# Fitting an antibody to a Pasteurellaceae transcriptional regulator

How do we grip a surface where greasy side chains sit right beside charged ones? At this site, helices offer leucine, alanine and tyrosine, while a short loop presents glutamine, cysteine and arginine. A binder has to cover the nonpolar parts and still find partners for the polar groups it takes away from water.

Our target is the anaerobic benzoate catabolism transcriptional regulator from Pasteurellaceae: MSILVPFKKWNKENGVKDKVEINKQVGASIAKYRKALGLSQAKVAEILGLSNDAISRMERGKIGLNVERLCEFATLFQCRVSDLITDSSLQPSDQIYQLDRLLNQLDDMERKKLILLIEKMIEWKN

We start from this antibody Fv: VH: EVQLVQSGAEVKKPGSSVKVSCKASGYTFSKYGISWVRQAPGQGLEWMGEISLKKDSIYYAQKFQGRVTITADESTSTAYMELSSLRSEDTAVYYCARNGDMMVAPLYWGQGTLVTVSS VL: NFMLTQPHSVSESPGKTVTISCTRSSGSILGLQIQWYQQRPGSAPTTVIYRNDKRLSGVPDRFSGSIDSSSNSASLTISGLKTEDEADYYCQSFDPVAEVNVFGGGTKLTVL

Structure prediction before any mutation:
Amino acid sequence: MSILVPFKKWNKENGVKDKVEINKQVGASIAKYRKALGLSQAKVAEILGLSNDAISRMERGKIGLNVERLCEFATLFQCRVSDLITDSSLQPSDQIYQLDRLLNQLDDMERKKLILLIEKMIEWKN
Amino acid sequence: EVQLVQSGAEVKKPGSSVKVSCKASGYTFSKYGISWVRQAPGQGLEWMGEISLKKDSIYYAQKFQGRVTITADESTSTAYMELSSLRSEDTAVYYCARNGDMMVAPLYWGQGTLVTVSS
Amino acid sequence: NFMLTQPHSVSESPGKTVTISCTRSSGSILGLQIQWYQQRPGSAPTTVIYRNDKRLSGVPDRFSGSIDSSSNSASLTISGLKTEDEADYYCQSFDPVAEVNVFGGGTKLTVL
């Protein structure tokens, strides 16, 4: 990173979603799967042992879901947990995650060389 | 109507590879996942993996990771399953199946392809 | 990881009702969606029930699916049993933790 930027601003500019956006995305996916299965919110609440309006709050992104809750929805919908978190393939933030995994396989000098190469490619484009 | 038509039976030697095709019709090919399931003689059903064109993702059962390659060609509406390093215990009928709408479970099955591995 | 356990075989007379069970080894059956497949000898599987109790198009209404929380099992019920119902029957569900489709071991239905 060639410019010092506050971490929150850097995350937004690079497509990293904050907690509120993630909760809304997950909630929308839950609503999509529930409706596709023809299930009412009340029926889902009954099956999962949840309160009357808990499903509505989850679908509107007002309640964050932990891993265990996500697994319960994935089981009910017979889908993968990743389907609830995202319904698309790679996004810029996903590519940064994959790049981070690759960088972790390099030593410090190799990472530095790779960053310089990327910077040179970007200069070329301009 | 959903139809899945598979390639014909094959006889293979140990150590070789087999590639089974599954041509789909009667629906929008990219909208649904295709699962691969095999059945050894006298045995039950065993899930091998899935390709989802909508999610651009391929999933393999751990048992087959490294030996199976699942692909698809949207232009021909055809899915493929390739199993390498064949052994006699890979003798089975191999099925493709289209998953249900927003499901990862098989709903519509191909006719099956018998793969016999013998020396 | 969970398993789905089915009886190895069941038999019943034509015209009667048979129930084939599918028991979940760990965790509650109530959270699952169970599919049922019919496989006649020498043929590919066909789907009879999906999402616990829904019949695929063309499946006779004498086939029904249900869930019982007290026994932690799903059931396929076939009423008005016909000789053509003689087949192997498999239950199936998805394990999102292990990310695999889990099949029961199969039940051979004999119509005597």

H: and L: mark the antibody's heavy and light chains, each numbered sequentially; residues without a prefix belong to the target. Every structure and binding effect here is computed, and none is measured in a laboratory. We compare each mutant with the parent, meaning the best design so far.

## H:M103N and L:Q33L

The modeled complex suggests that this pair greatly loosens binding. In the parent, L:Gln33 of CDR-L1 hydrogen-bonds to the Leu76 backbone and rests against Gln78, while H:Met103 of CDR-H3 has no steady contact. The mutant gives no reliable pose. A leucine side chain cannot make that hydrogen bond, which may matter, but either mutation could be responsible.

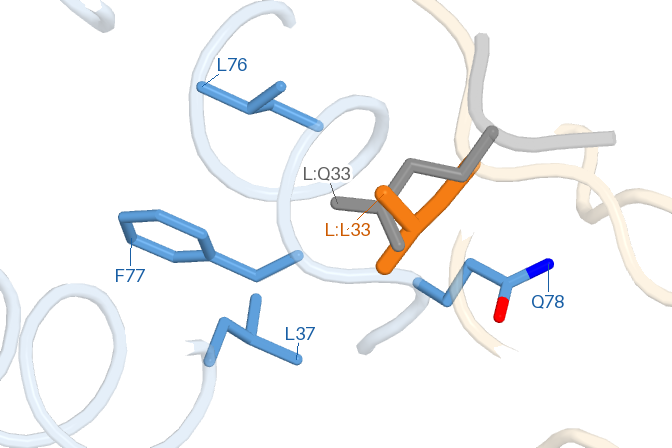
Here is L:Q33L, with the old side chain gray, the new one orange, and the target's Leu37, Leu76, Phe77 and Gln78 blue. In every panel, a dashed line is a polar contact in that particular model; the description keeps to bonds found in a majority of the models.

## H:D56T and H:Y59A

With these CDR-H2 mutations, the binder is predicted to be comparable to the parent. Neither residue at H:56 holds a steady contact. H:Tyr59 lies against Arg80, which alanine hardly reaches. The pose shifts: H:Glu50 and L:Glu99 now press on Arg80, while H:Lys55 loses its salt bridge to Asp83. Perhaps gains and losses cancel. We keep the parent.

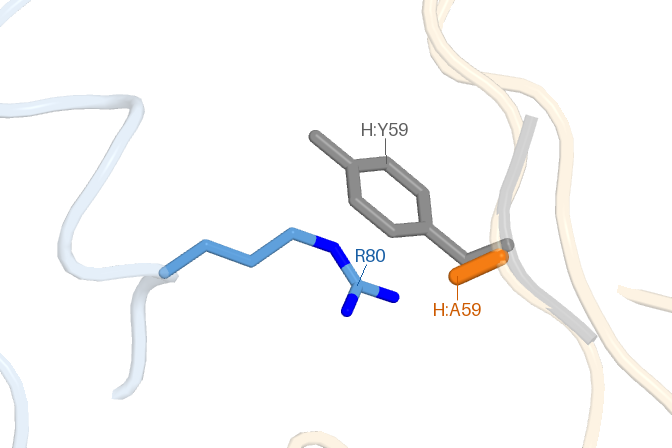
H:Y59A appears with Arg80, the old binder laid onto the new pose.

## H:A105V

Put simply, H:A105V is predicted to make the binder stick more tightly. Alanine at this CDR-H3 position has no lasting contact, whereas valine, two methyl groups larger, reaches Gln78. As the pose shifts, H:Met103 meets Leu37 and Gln78, and H:Val104 meets Cys79. Gln78 loses its hydrogen bonds with L:Ser93 and the L:Phe94 backbone, so the added packing apparently outweighs them. This mutant becomes the parent.

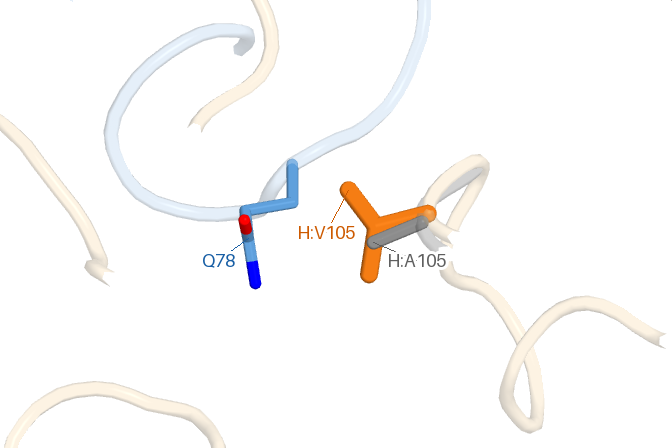
H:A105V appears with Gln78, the old binder overlaid on the new pose.

## H:S57T and L:E99D

Together, these mutations likely favor complex formation, according to the prediction. In CDR-L3, L:Glu99 only grazes Arg80, but the shorter aspartate forms a salt bridge with it. H:57, in CDR-H2, has no steady contact before or after. The pose moves, adding a backbone-to-backbone hydrogen bond between L:Gly31 and Leu76 and giving up the packing that H:Met103 and H:Val104 have just gained. It is tempting to credit the aspartate, but this pair cannot isolate it. We carry both forward.

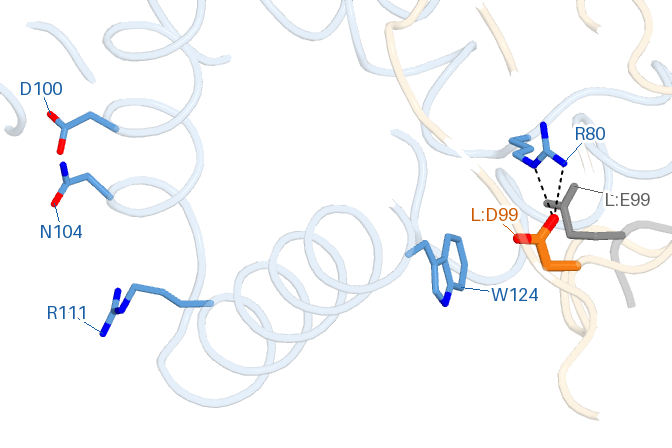
L:E99D is shown with Arg80, Asp100, Asn104, Arg111 and Trp124.

## H:Y59W

A note on H:Y59W: it leaves predicted affinity about where it is. Tryptophan lies against Arg80 as tyrosine does, and H:Val104 regains Cys79. Aromatic rings generally suit arginine's flat, charged end, but a bigger ring seems to add nothing here. Tyrosine stays.

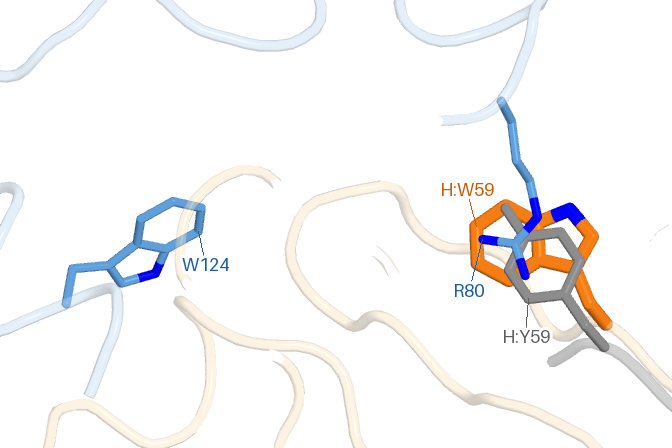
H:Y59W is shown with Arg80 and Trp124.

## L:D99N

Now look at L:D99N, where the predicted call is essentially no change in binding. The salt bridge to Arg80 becomes a hydrogen bond. Asparagine is about the size of aspartate but neutral, so we can infer that a short polar partner is enough, even without the charge. We retain aspartate.

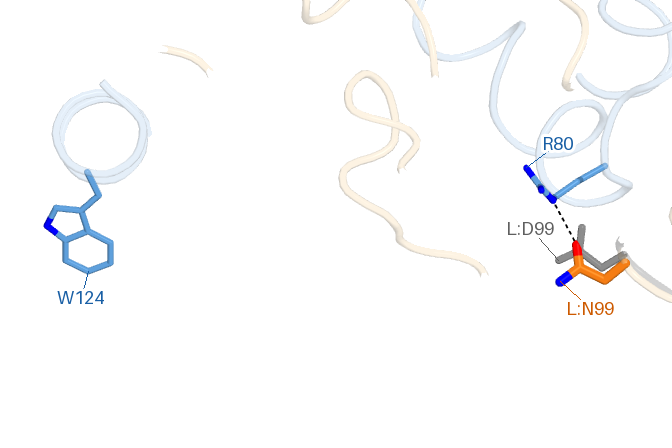
L:D99N is shown with Arg80 and Trp124.

## H:M103D and L:F94L

Modeling suggests that this pair binds far more loosely than the parent. Beforehand, L:Phe94 of CDR-L3 spans Gln78, Cys79 and Arg80, and H:Met103 just brushes Phe77 and Gln78. Afterward, we have no trustworthy pose to inspect. Losing the broad ring could be costly, and so could putting a charge near nonpolar surface. We take neither mutation.

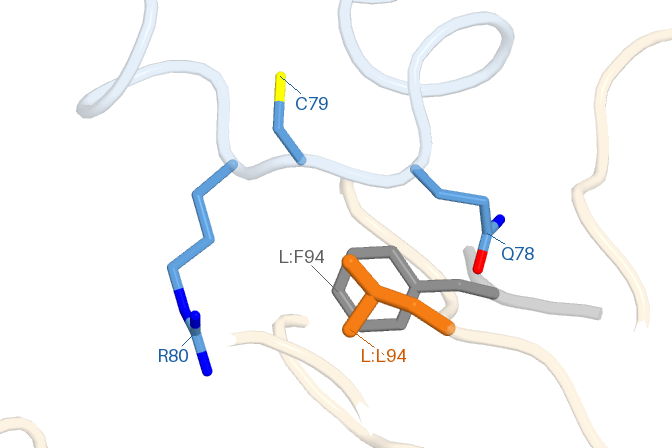
L:F94L is shown with Gln78, Cys79 and Arg80.

## L:L30I

The binder with L:L30I is computed to be on a par with the parent. Leucine at this CDR-L1 position skims Ile47 and Leu76, while isoleucine settles against Ile47. H:Met103 picks up Gln78 and H:Val104 picks up Cys79, but the L:Gly31 hydrogen bond to Leu76 goes. That looks like an even trade, and leucine stays.

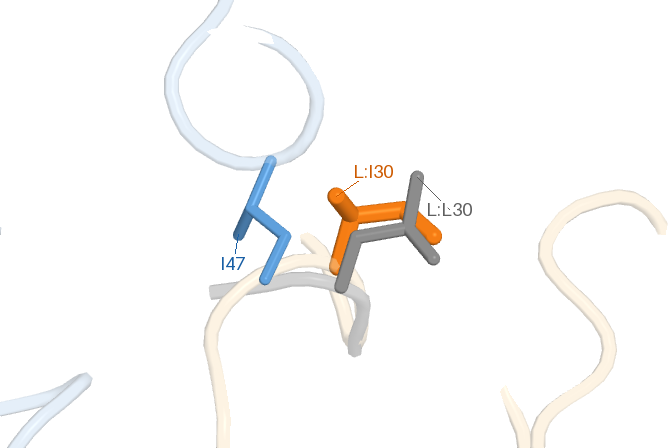
L:L30I appears with Ile47, the old binder laid onto the new pose.

## H:D56E and L:F94I

In plain terms, these mutations are predicted to make the binder stick much less tightly. H:56 still has no steady contact. Isoleucine at L:94 keeps Gln78 and Cys79 but loses Arg80. In the shifted pose, H:Val104 gains Cys79 and L:Gly31 loses its bond to Leu76.

Notice that both mutants lacking L:Phe94 fare badly. That points toward the ring, although each carries a second mutation. The parent stands.

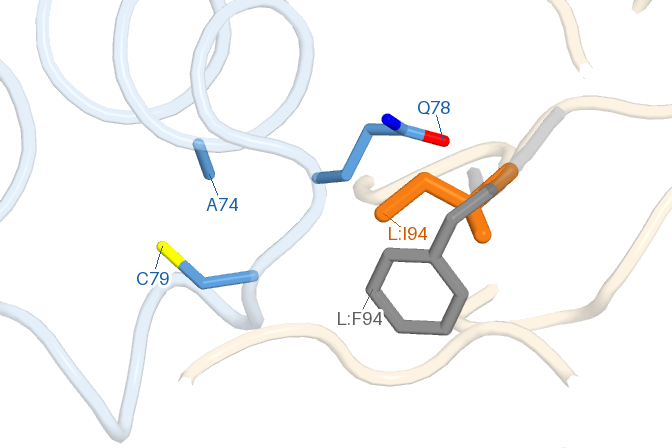
L:F94I appears with Ala74, Gln78 and Cys79, the old binder overlaid on the new pose.

## L:D99F

By prediction, L:D99F likely disfavors complex formation, and strongly. We remove the aspartate that pairs with Arg80, and no dependable pose emerges. Since neutral asparagine is tolerated, lost charge alone is a poor explanation. More plausibly, a bulky ring with no hydrogen-bonding group does not fit this polar spot. Aspartate remains.

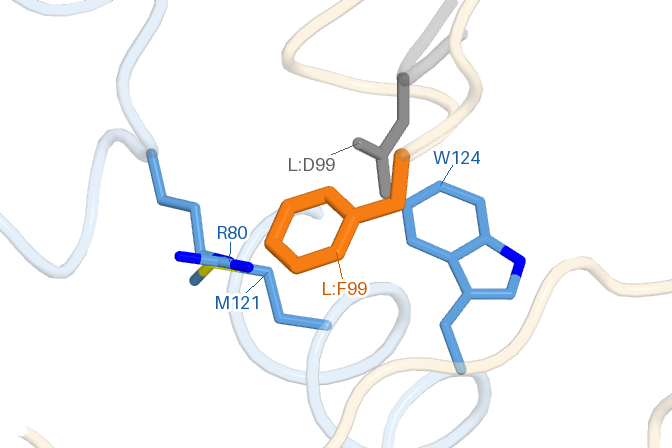
L:D99F is shown with Arg80, Met121 and Trp124.

## L:L30Y and L:Q35D

For this CDR-L1 pair, note a large drop in predicted affinity. The pose shifts, and tyrosine at L:30 trades leucine's faint contacts with Ile47 and Leu76 for a faint one with Glu123. L:Gln35 hydrogen-bonds to Gln78, whereas the shorter, charged aspartate finds no steady partner. The L:Gly31 bond to Leu76 also disappears. Those lost hydrogen bonds may explain the drop, but we cannot divide the blame between the mutations. Both are left behind.

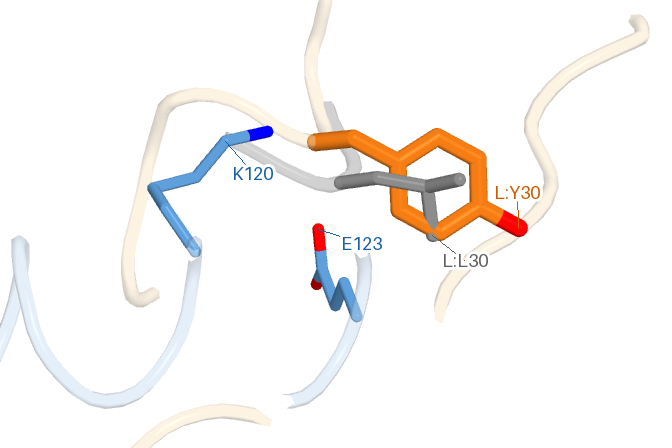
L:L30Y appears with Lys120 and Glu123, the old binder laid onto the new pose.

## H:Y59Q

Turning to H:Y59Q, the predicted call is reduced binding. Glutamine still lies against Arg80, and L:Gln33 even gains packing with Leu76, so the contacts do not explain this result. Nor can we say that a ring is required, because alanine is tolerated alongside H:D56T in the starting design. We keep tyrosine.

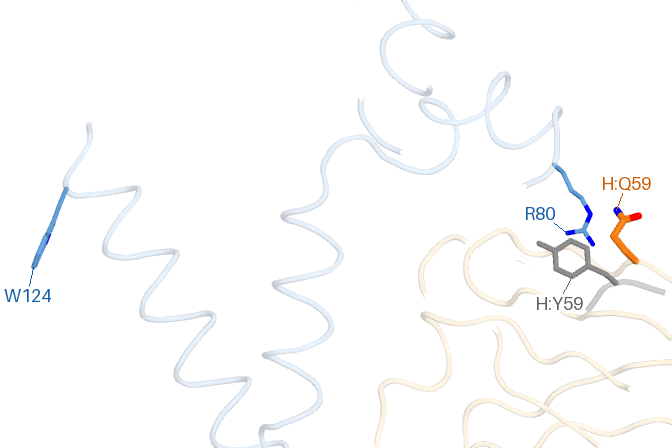
H:Y59Q is shown with Arg80 and Trp124.

## H:M103I

The modeled complex suggests that H:M103I leaves binding much the same. Methionine only brushes Phe77 and Gln78; isoleucine sits against Gln78, and L:Arg51 of CDR-L2 gains a hydrogen bond to the Leu37 backbone. Another nonpolar side chain seems acceptable here, though the extra contacts bring no clear benefit. Methionine stays.

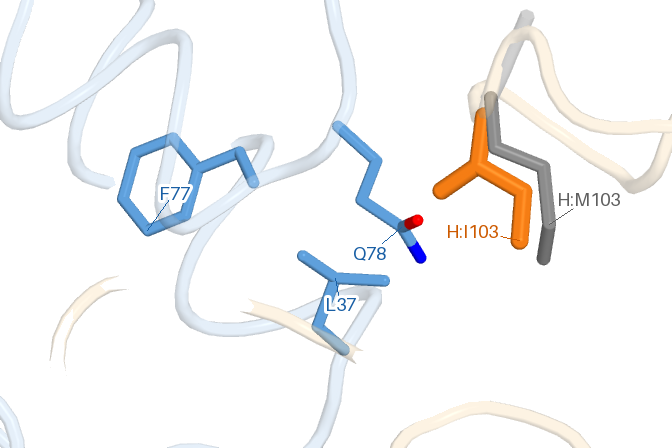
H:M103I is shown with Leu37, Phe77 and Gln78.

## H:M102F and L:Q33V

This mutant is predicted to be a weaker binder than the parent. In CDR-H3, phenylalanine covers Lys32, Tyr33 and Ala36, just as H:Met102 does. L:Gln33 rests on Leu37 and Gln78, while valine rests on Leu76 and Gln78. H:Met103 and H:Val104 gain packing, and L:Gly31 loses its bond to Leu76. That bond also goes with L:L30I at no net cost, so the contacts give no clear cause. We adopt neither mutation.

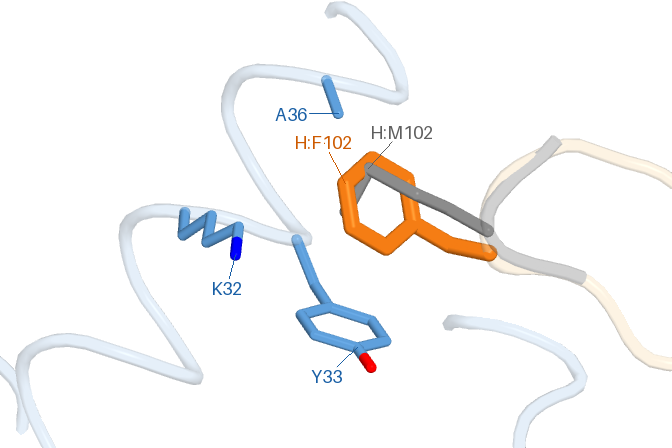
H:M102F is shown with Lys32, Tyr33 and Ala36.

## L:P96A

Put simply, L:P96A tightens the predicted grip on the target. Alanine keeps the contacts that this CDR-L3 proline makes with Ala74 and Thr75, and adds a hydrogen bond from its backbone to Thr75. Proline lacks an amide hydrogen and restricts the chain, so replacing it plausibly allows that bond. Elsewhere, H:Lys55 gains a hydrogen bond to Ser82, and H:Val104 meets Cys79. We carry this mutation forward.

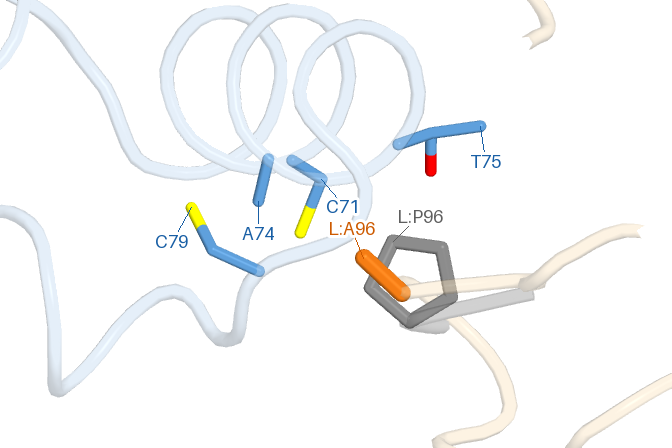
L:P96A appears with Cys71, Ala74, Thr75 and Cys79, the old binder overlaid on the new pose.

## H:S57T, H:A105V, L:P96A and L:E99D together

The best design of the series carries these four mutations. It is predicted to bind far better than the start, and its interface is modeled with confidence.

Here is its sequence: VH: EVQLVQSGAEVKKPGSSVKVSCKASGYTFSKYGISWVRQAPGQGLEWMGEISLKKDTIYYAQKFQGRVTITADESTSTAYMELSSLRSEDTAVYYCARNGDMMVVPLYWGQGTLVTVSS VL: NFMLTQPHSVSESPGKTVTISCTRSSGSILGLQIQWYQQRPGSAPTTVIYRNDKRLSGVPDRFSGSIDSSSNSASLTISGLKTEDEADYYCQSFDAVADVNVFGGGTKLTVL

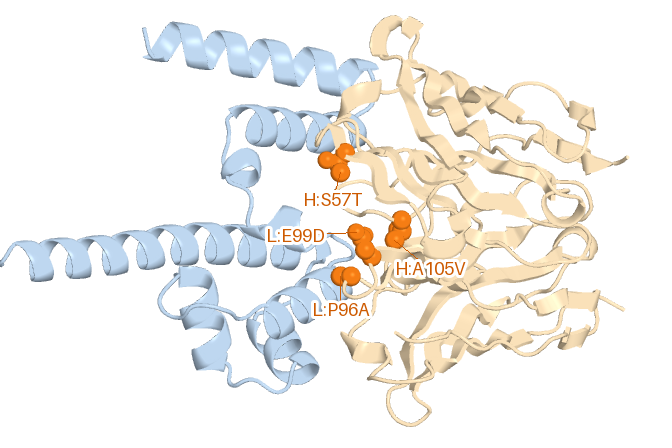
The whole final complex shows the target in pale blue and the binder in pale orange, with side chains that differ from the start as orange spheres.

So what does this target want? The predictions favor surrounding the loop from Gln78 to Arg80. That means a broad aromatic ring at L:94, compact nonpolar valines at H:104 and H:105, and a hydrogen-bonding glutamine at L:35. Arg80 takes a salt bridge from H:Glu50, packing from tyrosine or tryptophan at H:59, and a short polar partner, aspartate or asparagine, at L:99.

On the helices, the favored design lays H:Met102 across Lys32, Tyr33 and Ala36, and an aliphatic L:30 against Ile47. L:Gly31 and L:Gln33 hydrogen-bond to the Leu76 backbone, and alanine at L:96 offers its own backbone to Thr75. Salt bridges join H:Lys31 to Asp100, H:Lys55 to Asp83 and H:Asp101 to Arg101, though no mutant tests them directly.

The predictions argue against phenylalanine at L:99 and glutamine at H:59. More tentatively, since the evidence comes from paired mutations, they discourage aliphatic replacements for L:Phe94 or L:Gln33, small polar residues at H:103, rings at H:102 or L:30, and aspartate at L:35.